# An antibody Fv against ribosomal protein uL23

The target is uL23, a protein of the large ribosomal subunit, from Phycisphaeraceae; the sequence may represent just one domain.

Target sequence: MLDATQIIKRPIITEKTTWEAGSRNRYAFEIHKDATKPQVAASIAKLYGVRVESVATMNRKGEAKRNRYGTTTTPTVKRAIVQLHAEDSIDLY

The binder's starting sequence: VH: EVQLVESGGGLVQPKGSLKLSCAASGFIFSAFKMNWVRQAPGKGLEWVARIRTKSHSYVTYYADSVKDRFTISRDDSQSMLYLQMNNLKTEDTAMYYCVRNPFAYWGQGTSVTVSS VL: DIQMTQSPASLSASVGETVTITCRASGNIGKELAWFQQKQGKSPQLLVYNANKLADGVPSRFSGSGSGTQYSLKINSLQPEDFGSYYCQHDDSSSVTFGGGTKLEIK

The two are predicted to dock like this:
């Protein structure tokens, strides 16, 4: 069974995710590739001491990059979008 | 389980100083705005101060009644919130609560009495 | 800064009655208003947020309403555990204001 710190890797901070956090109480995280929605919800609740209303997960495909030997692709990243109960708010974005 | 435990209250003379502490557990403390709220005996609630996270440069806000006398601070590595109170007045006598934003989790409070 | 005027300051009522507590803001606060309950000797507890949304575990006999500058908390069919003090609150991010409170006592 994966530990909560193995399931939730880091917050994903962009202009869009910052706006979503402030406007919608929705938070983007990079998650373990094998993490399920229930595992993400339980892990966020345990780590941050918050109530999770919903989770959406998605894979973000890597970007193609050119180097002197040819084209490579950065790794696929699994993301979760976590909706918190309105009584809980994270101030990382 | 989210827990907030205040300490450092006591009896102090006017113009004295006192530093309150709040030990946080059960959540990633560094991810949350934190507040102090006080309540004078038999009176209503009064917000005192707020501090944001490192992501927002630890910006602080104060009620006019305590501005320039009180300083809110935090130590994220130890999950501690502080309130340094200087030049204390009798009207600062109150129960002081540590509160996680947005105001759903409150400590039990620590009592401060400012009296001659 | 927004000022919050709460009325009445005290109120006596019997179990089973319905009561209403009001809170007036000195300017439009756009439903950014919360209600708190504080029982004797305890820390405050959130009842209502965003003017009309019940916090987790709050009985449906509580309801919040209002917009602009006028807000109300209604308690239907009072129960013995509802007696205590009630506070409205506005939070505009840089400043937080509580109403003066309403002490609800058993008649």

Binder residues carry H: for the heavy chain or L: for the light, numbered sequentially along each chain. Unprefixed residues belong to the target.

The site has two parts: a helix end and adjoining loop, Lys46 to Arg51, and the C-terminal tail, Ala86 to Tyr93. The tail holds three acids, Glu87, Asp88 and Asp91.

All structures and binding outcomes here are computer predictions, with nothing measured. Each step is compared with the parent sequence, the best design up to that point.

## Between the helix and the tail

Step 1 puts threonine in place of H:Phe32 and asparagine in place of H:Pro102, and computed binding goes down sharply. In the parent, the phenylalanine rests against Tyr48, Val50, Ser89 and Ile90, while the proline lies along Glu87 to Ser89. The variant cannot be placed reliably. Polar replacements may disrupt this packing, but neither can be blamed individually.

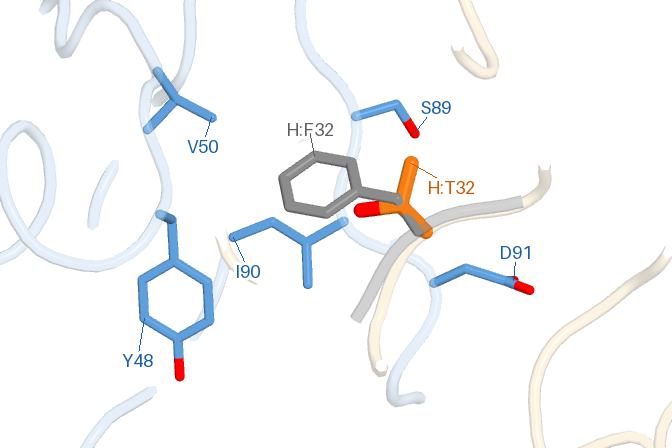
Threonine in place of H:Phe32, overlaid on the parent's pose near Tyr48, Val50 and Ile90, with the old side chain gray, the new orange and target residues blue. These views use one predicted model apiece and draw its polar contacts as dashes; the discussion ignores those that don't recur across predictions.

## Around Glu87 and Asp88

With glutamine in place of L:Asp56 in step 2, the predicted effect is positive. The aspartate forms a salt bridge with Arg51 but also sits near the like-charged Glu87. Neutral glutamine loses both interactions and keeps the backbone hydrogen bond to Glu87, which H:Ala104 now packs against. Relieving the repulsion apparently outweighs losing the salt bridge. This mutation joins the parent sequence.

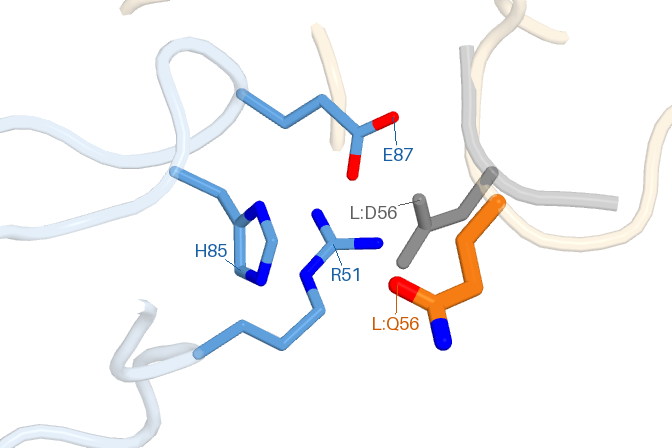
Glutamine in place of L:Asp56, with Arg51, His85 and Glu87.

Step 3 pairs asparagine in place of H:Ala104 with isoleucine in place of L:Asn50, and the predicted effect is strongly negative. Beforehand, the alanine fits against Glu87 and L:Asn50 only grazes Ala86; afterwards, no dependable pose emerges. A larger residue at H:104 might crowd Glu87, though the light-chain mutation could also be responsible.

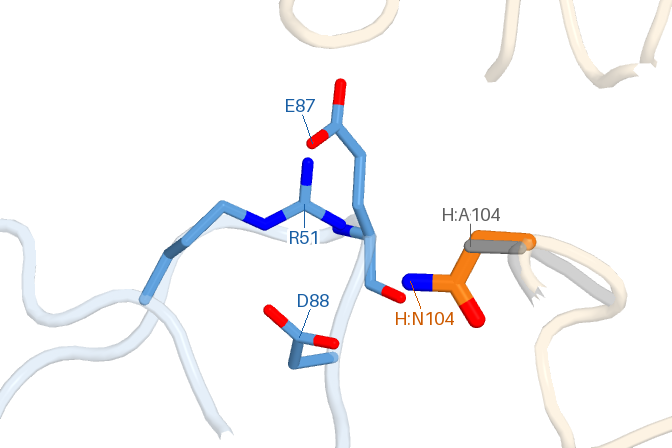
Asparagine in place of H:Ala104, overlaid on the parent's pose near Arg51, Glu87 and Asp88.

Histidine in place of H:Tyr105, in step 4, sends computed binding up. The tyrosine brushes Gly49, Arg51 and Asp88, and the histidine brushes just Gly49 and Asp88. A smaller polar ring may suit this charged edge, but such faint contacts do not explain the gain. The histidine is kept.

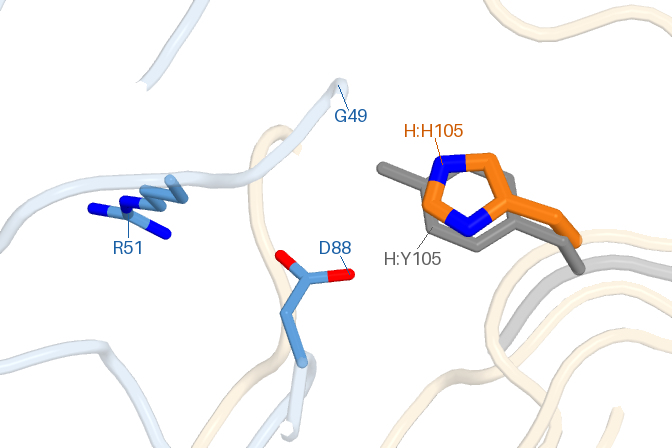
Histidine in place of H:Tyr105, with Gly49, Arg51 and Asp88.

## The heavy-chain loops along Ile90 to Tyr93

In step 5, proline in place of H:Arg52 brings a large drop in computed binding. Arginine makes a salt bridge with Asp91, whereas proline has no lasting contact with the target. H:Thr53 also loses two hydrogen bonds to Asp91, and H:Ala31 leaves Leu92, although H:Ser55 picks up Tyr93. The salt bridge seems to steady the contacts around it.

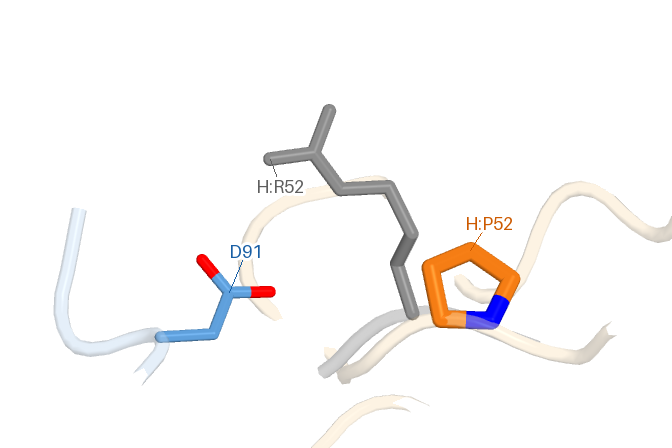
Proline in place of H:Arg52, with Asp91.

Step 6 introduces glycine in place of H:Ser30 and methionine in place of H:Phe32, and computed binding goes up. Position H:30 only skims Leu92 either way. Methionine retains the packing on Tyr48 and Ile90 but gives up Val50 and Ser89, while H:Pro102 loses Ser89 and L:Gln56 loses packing on Arg51.

The thinner contacts do not account for the improvement, and the credit cannot be divided. Still, a flexible hydrophobic chain can evidently stand in for the ring here. Both mutations carry forward.

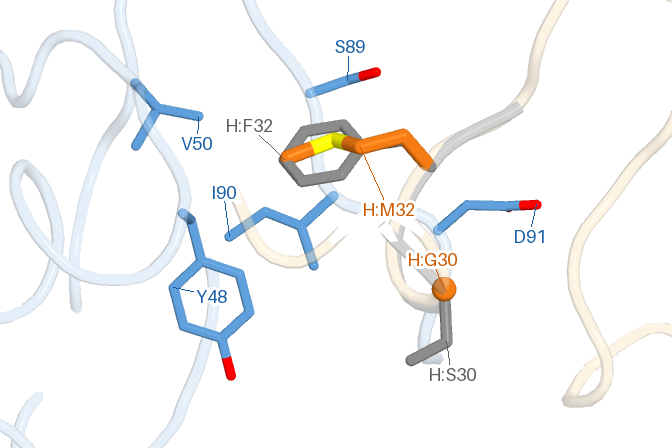
Glycine in place of H:Ser30 and methionine in place of H:Phe32, with Tyr48, Val50 and Ile90.

For threonine in place of H:Arg52, step 7, the predicted effect is heavily negative. The Asp91 salt bridge disappears again, along with the backbone hydrogen bond from H:Thr53 to Asp91 and the packing of H:Ala31 and H:Ser55 on Leu92. L:Gln56 regains Arg51. Threonine lacks proline's backbone constraint, so the loss of arginine's reach and charge is the likelier shared cause.

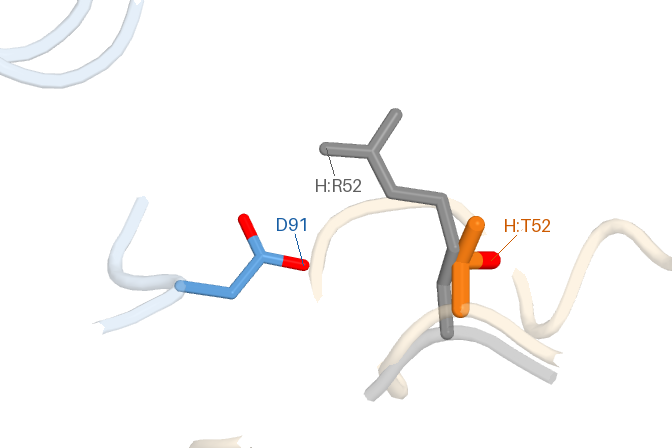
Threonine in place of H:Arg52, with Asp91.

Step 8 tries valine in place of H:Thr53 with glutamine in place of H:Ser55, and the predicted effect is positive. Valine has threonine's branched shape without the hydroxyl. It keeps the backbone hydrogen bond and packing with Asp91 but drops two other hydrogen bonds. Glutamine packs on Leu92 without serine's bond to that backbone, and H:His56 shifts its hydrogen bond from the side chain of Asp91 to its backbone.

Fit may matter more here than hydroxyl bonds, though neither mutation is tested alone. Both enter the parent sequence.

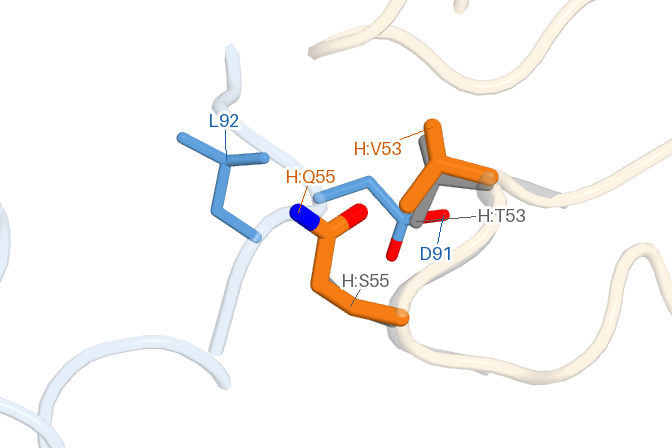
Valine in place of H:Thr53 and glutamine in place of H:Ser55, with Asp91 and Leu92.

Lysine in place of H:Arg52 and threonine in place of H:Ala104 make up step 9, where computed binding falls steeply. The parent's residues meet Asp91 and Glu87 respectively, but the variant's position is uncertain. Lysine keeps the charge without arginine's flat, forked hydrogen-bonding group, and threonine adds bulk beside Glu87. Either could be the problem.

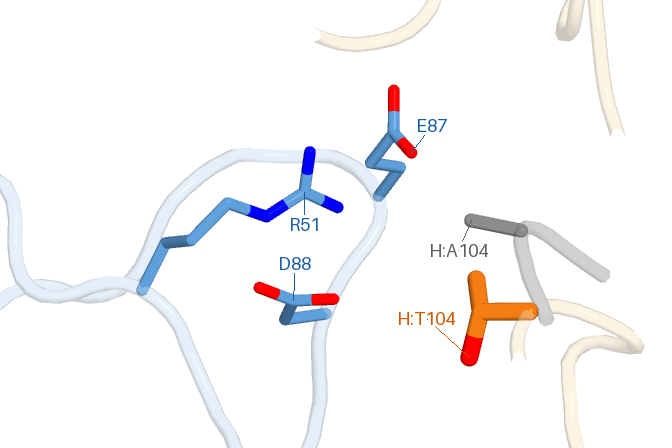
Threonine in place of H:Ala104, with Arg51, Glu87 and Asp88.

## The helix end at Leu47 to Gly49

Step 10 places leucine in place of H:Phe27, and computed binding goes far down. Phenylalanine packs against Tyr48; with leucine, no trustworthy arrangement is found. Being hydrophobic seems insufficient here. The ring may be needed to meet Tyr48 or to support its own loop.

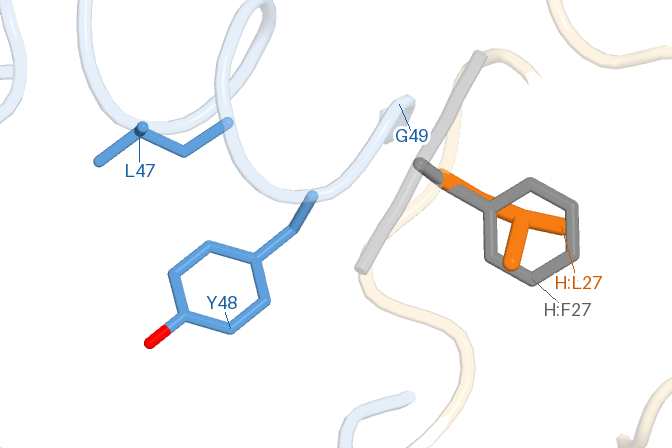
Leucine in place of H:Phe27, overlaid on the parent's pose near Leu47, Tyr48 and Gly49.

Aspartate in place of H:Phe27, in step 11, has a large negative predicted effect. Again the complex is left unresolved. A short, charged side chain is presumably a poor substitute for the broad ring against Tyr48.

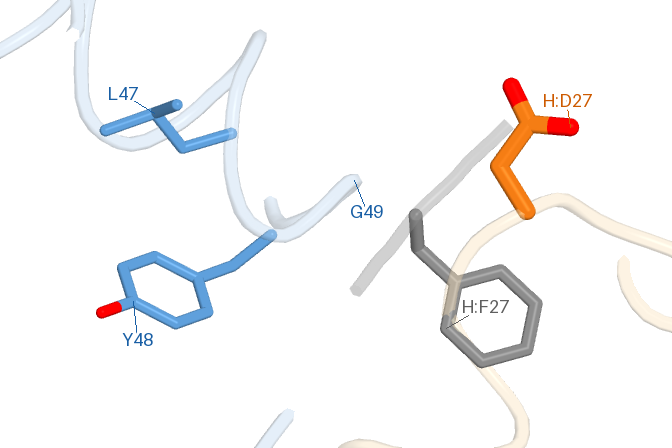
Aspartate in place of H:Phe27, with Leu47, Tyr48 and Gly49.

In step 12, with glycine in place of H:Arg100, computed binding drops a long way. Arginine spans both parts of the site, hydrogen-bonding to the backbones of Tyr48 and Gly49 while forming a salt bridge with Asp88. Glycine holds on to none of these. H:Pro102 loses Glu87 and Asp88, and H:His105 loses a hydrogen bond it has by now formed with Asp88. New bonds from H:Asn101 to Asp88 and Ser89 apparently cannot compensate.

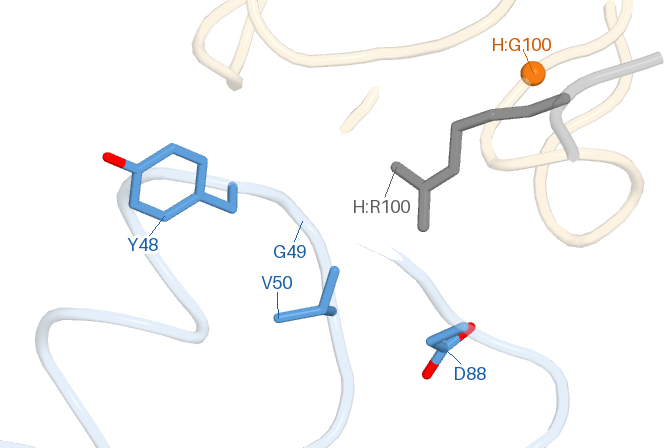
Glycine in place of H:Arg100, with Tyr48, Gly49 and Asp88.

Step 13 combines glycine in place of H:Phe27 with threonine in place of H:Ile28, and the predicted effect is sharply negative. Glycine only skirts the helix end. Threonine keeps the backbone pairing with Leu47 and the Tyr48 contact, but trades packing on Leu47 for another hydrogen bond. H:Met32 also comes away from Ile90. Given steps 10 and 11, the missing ring could suffice as an explanation, leaving threonine's own effect unknown.

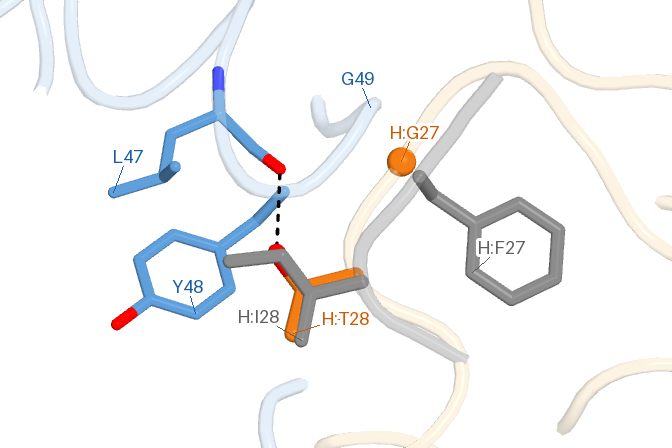
Glycine in place of H:Phe27 and threonine in place of H:Ile28, with Leu47, Tyr48 and Gly49.

## The tail's acidic residues

Computed binding goes down steeply in step 14, with leucine in place of H:Val53. Valine sits against Asp91 and bonds to it through the backbone, while the leucine variant has no convincing pose. Since threonine and valine both fit, the position probably wants a compact side chain branched close to the backbone.

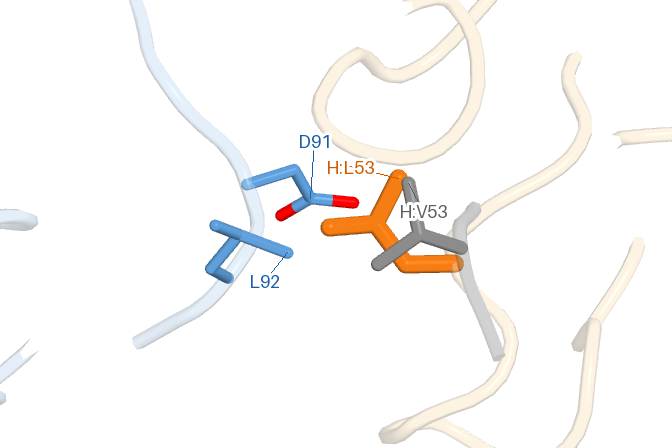
Leucine in place of H:Val53, overlaid on the parent's pose near Asp91 and Leu92.

Step 15 uses glutamine in place of H:Val53 and glutamate in place of L:Gln56, with a strongly negative predicted effect. The parent's residues make backbone hydrogen bonds to Asp91 and Glu87, but the variant cannot be positioned with confidence. Glutamine may be too long, like leucine, and glutamate restores a negative charge near Glu87. Their effects cannot be separated.

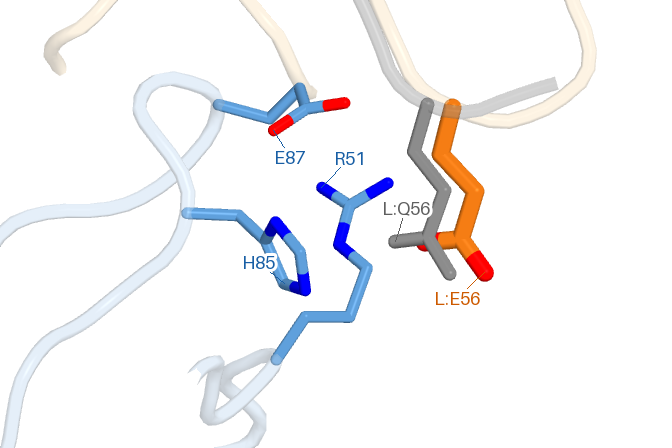
Glutamate in place of L:Gln56, overlaid on the parent's pose near Arg51, His85 and Glu87.

With phenylalanine in place of H:Arg100 and arginine in place of L:Ala55, step 16 takes computed binding far down. Phenylalanine merely brushes Tyr48, making none of arginine's polar bonds. L:Ala55 hardly meets Glu87, and its replacement brings positive charge near Arg51. H:Asn101 gains bonds to Gly49 and Asp88, but H:Val2, H:Ala104 and H:His105 lose Gly49, Glu87 and Asp88 respectively. Step 12 suggests that losing H:Arg100 is enough, though repulsion may contribute.

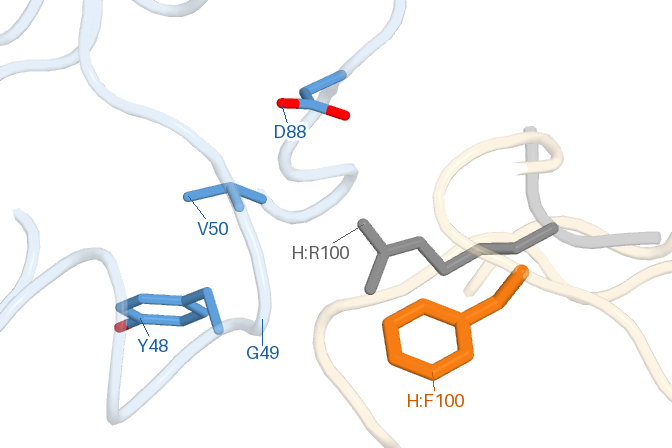
Phenylalanine in place of H:Arg100, with Tyr48, Gly49 and Asp88.

## The whole interface

The best design is the one from step 8, carrying H:Gly30, H:Met32, H:Val53, H:Gln55, H:His105 and L:Gln56. Its computed binding is far above the starting design's, and its interface is modelled with confidence.

Its sequence: VH: EVQLVESGGGLVQPKGSLKLSCAASGFIFGAMKMNWVRQAPGKGLEWVARIRVKQHSYVTYYADSVKDRFTISRDDSQSMLYLQMNNLKTEDTAMYYCVRNPFAHWGQGTSVTVSS VL: DIQMTQSPASLSASVGETVTITCRASGNIGKELAWFQQKQGKSPQLLVYNANKLAQGVPSRFSGSGSGTQYSLKINSLQPEDFGSYYCQHDDSSSVTFGGGTKLEIK

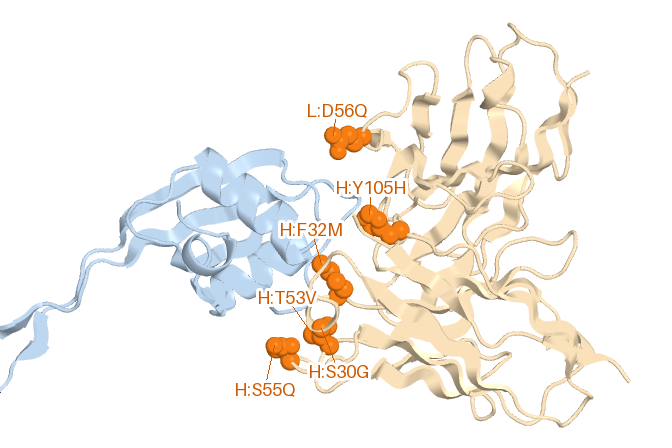
The final complex, with the target pale blue, the binder pale orange and side chains that differ from the start as orange spheres.

The predictions favor two arginines: H:Arg52 facing Asp91, and H:Arg100 linking Asp88 to the backbone of Tyr48 and Gly49. Against Tyr48 they favor the aromatic ring of H:Phe27, with hydrophobic support from H:Ile28 and H:Met32, the latter also reaching Ile90. Beside Asp91, H:53 appears to need a small branched residue. Near Glu87 and Asp88, neutral glutamine at L:56 and histidine at H:105 are preferred.

The same predictions argue against replacing either arginine or the H:27 ring, lengthening H:53, or keeping an acid at L:56. Enlarging H:Ala104, replacing H:Pro102 and placing positive charge near Arg51 also look risky, although each appears only alongside another mutation.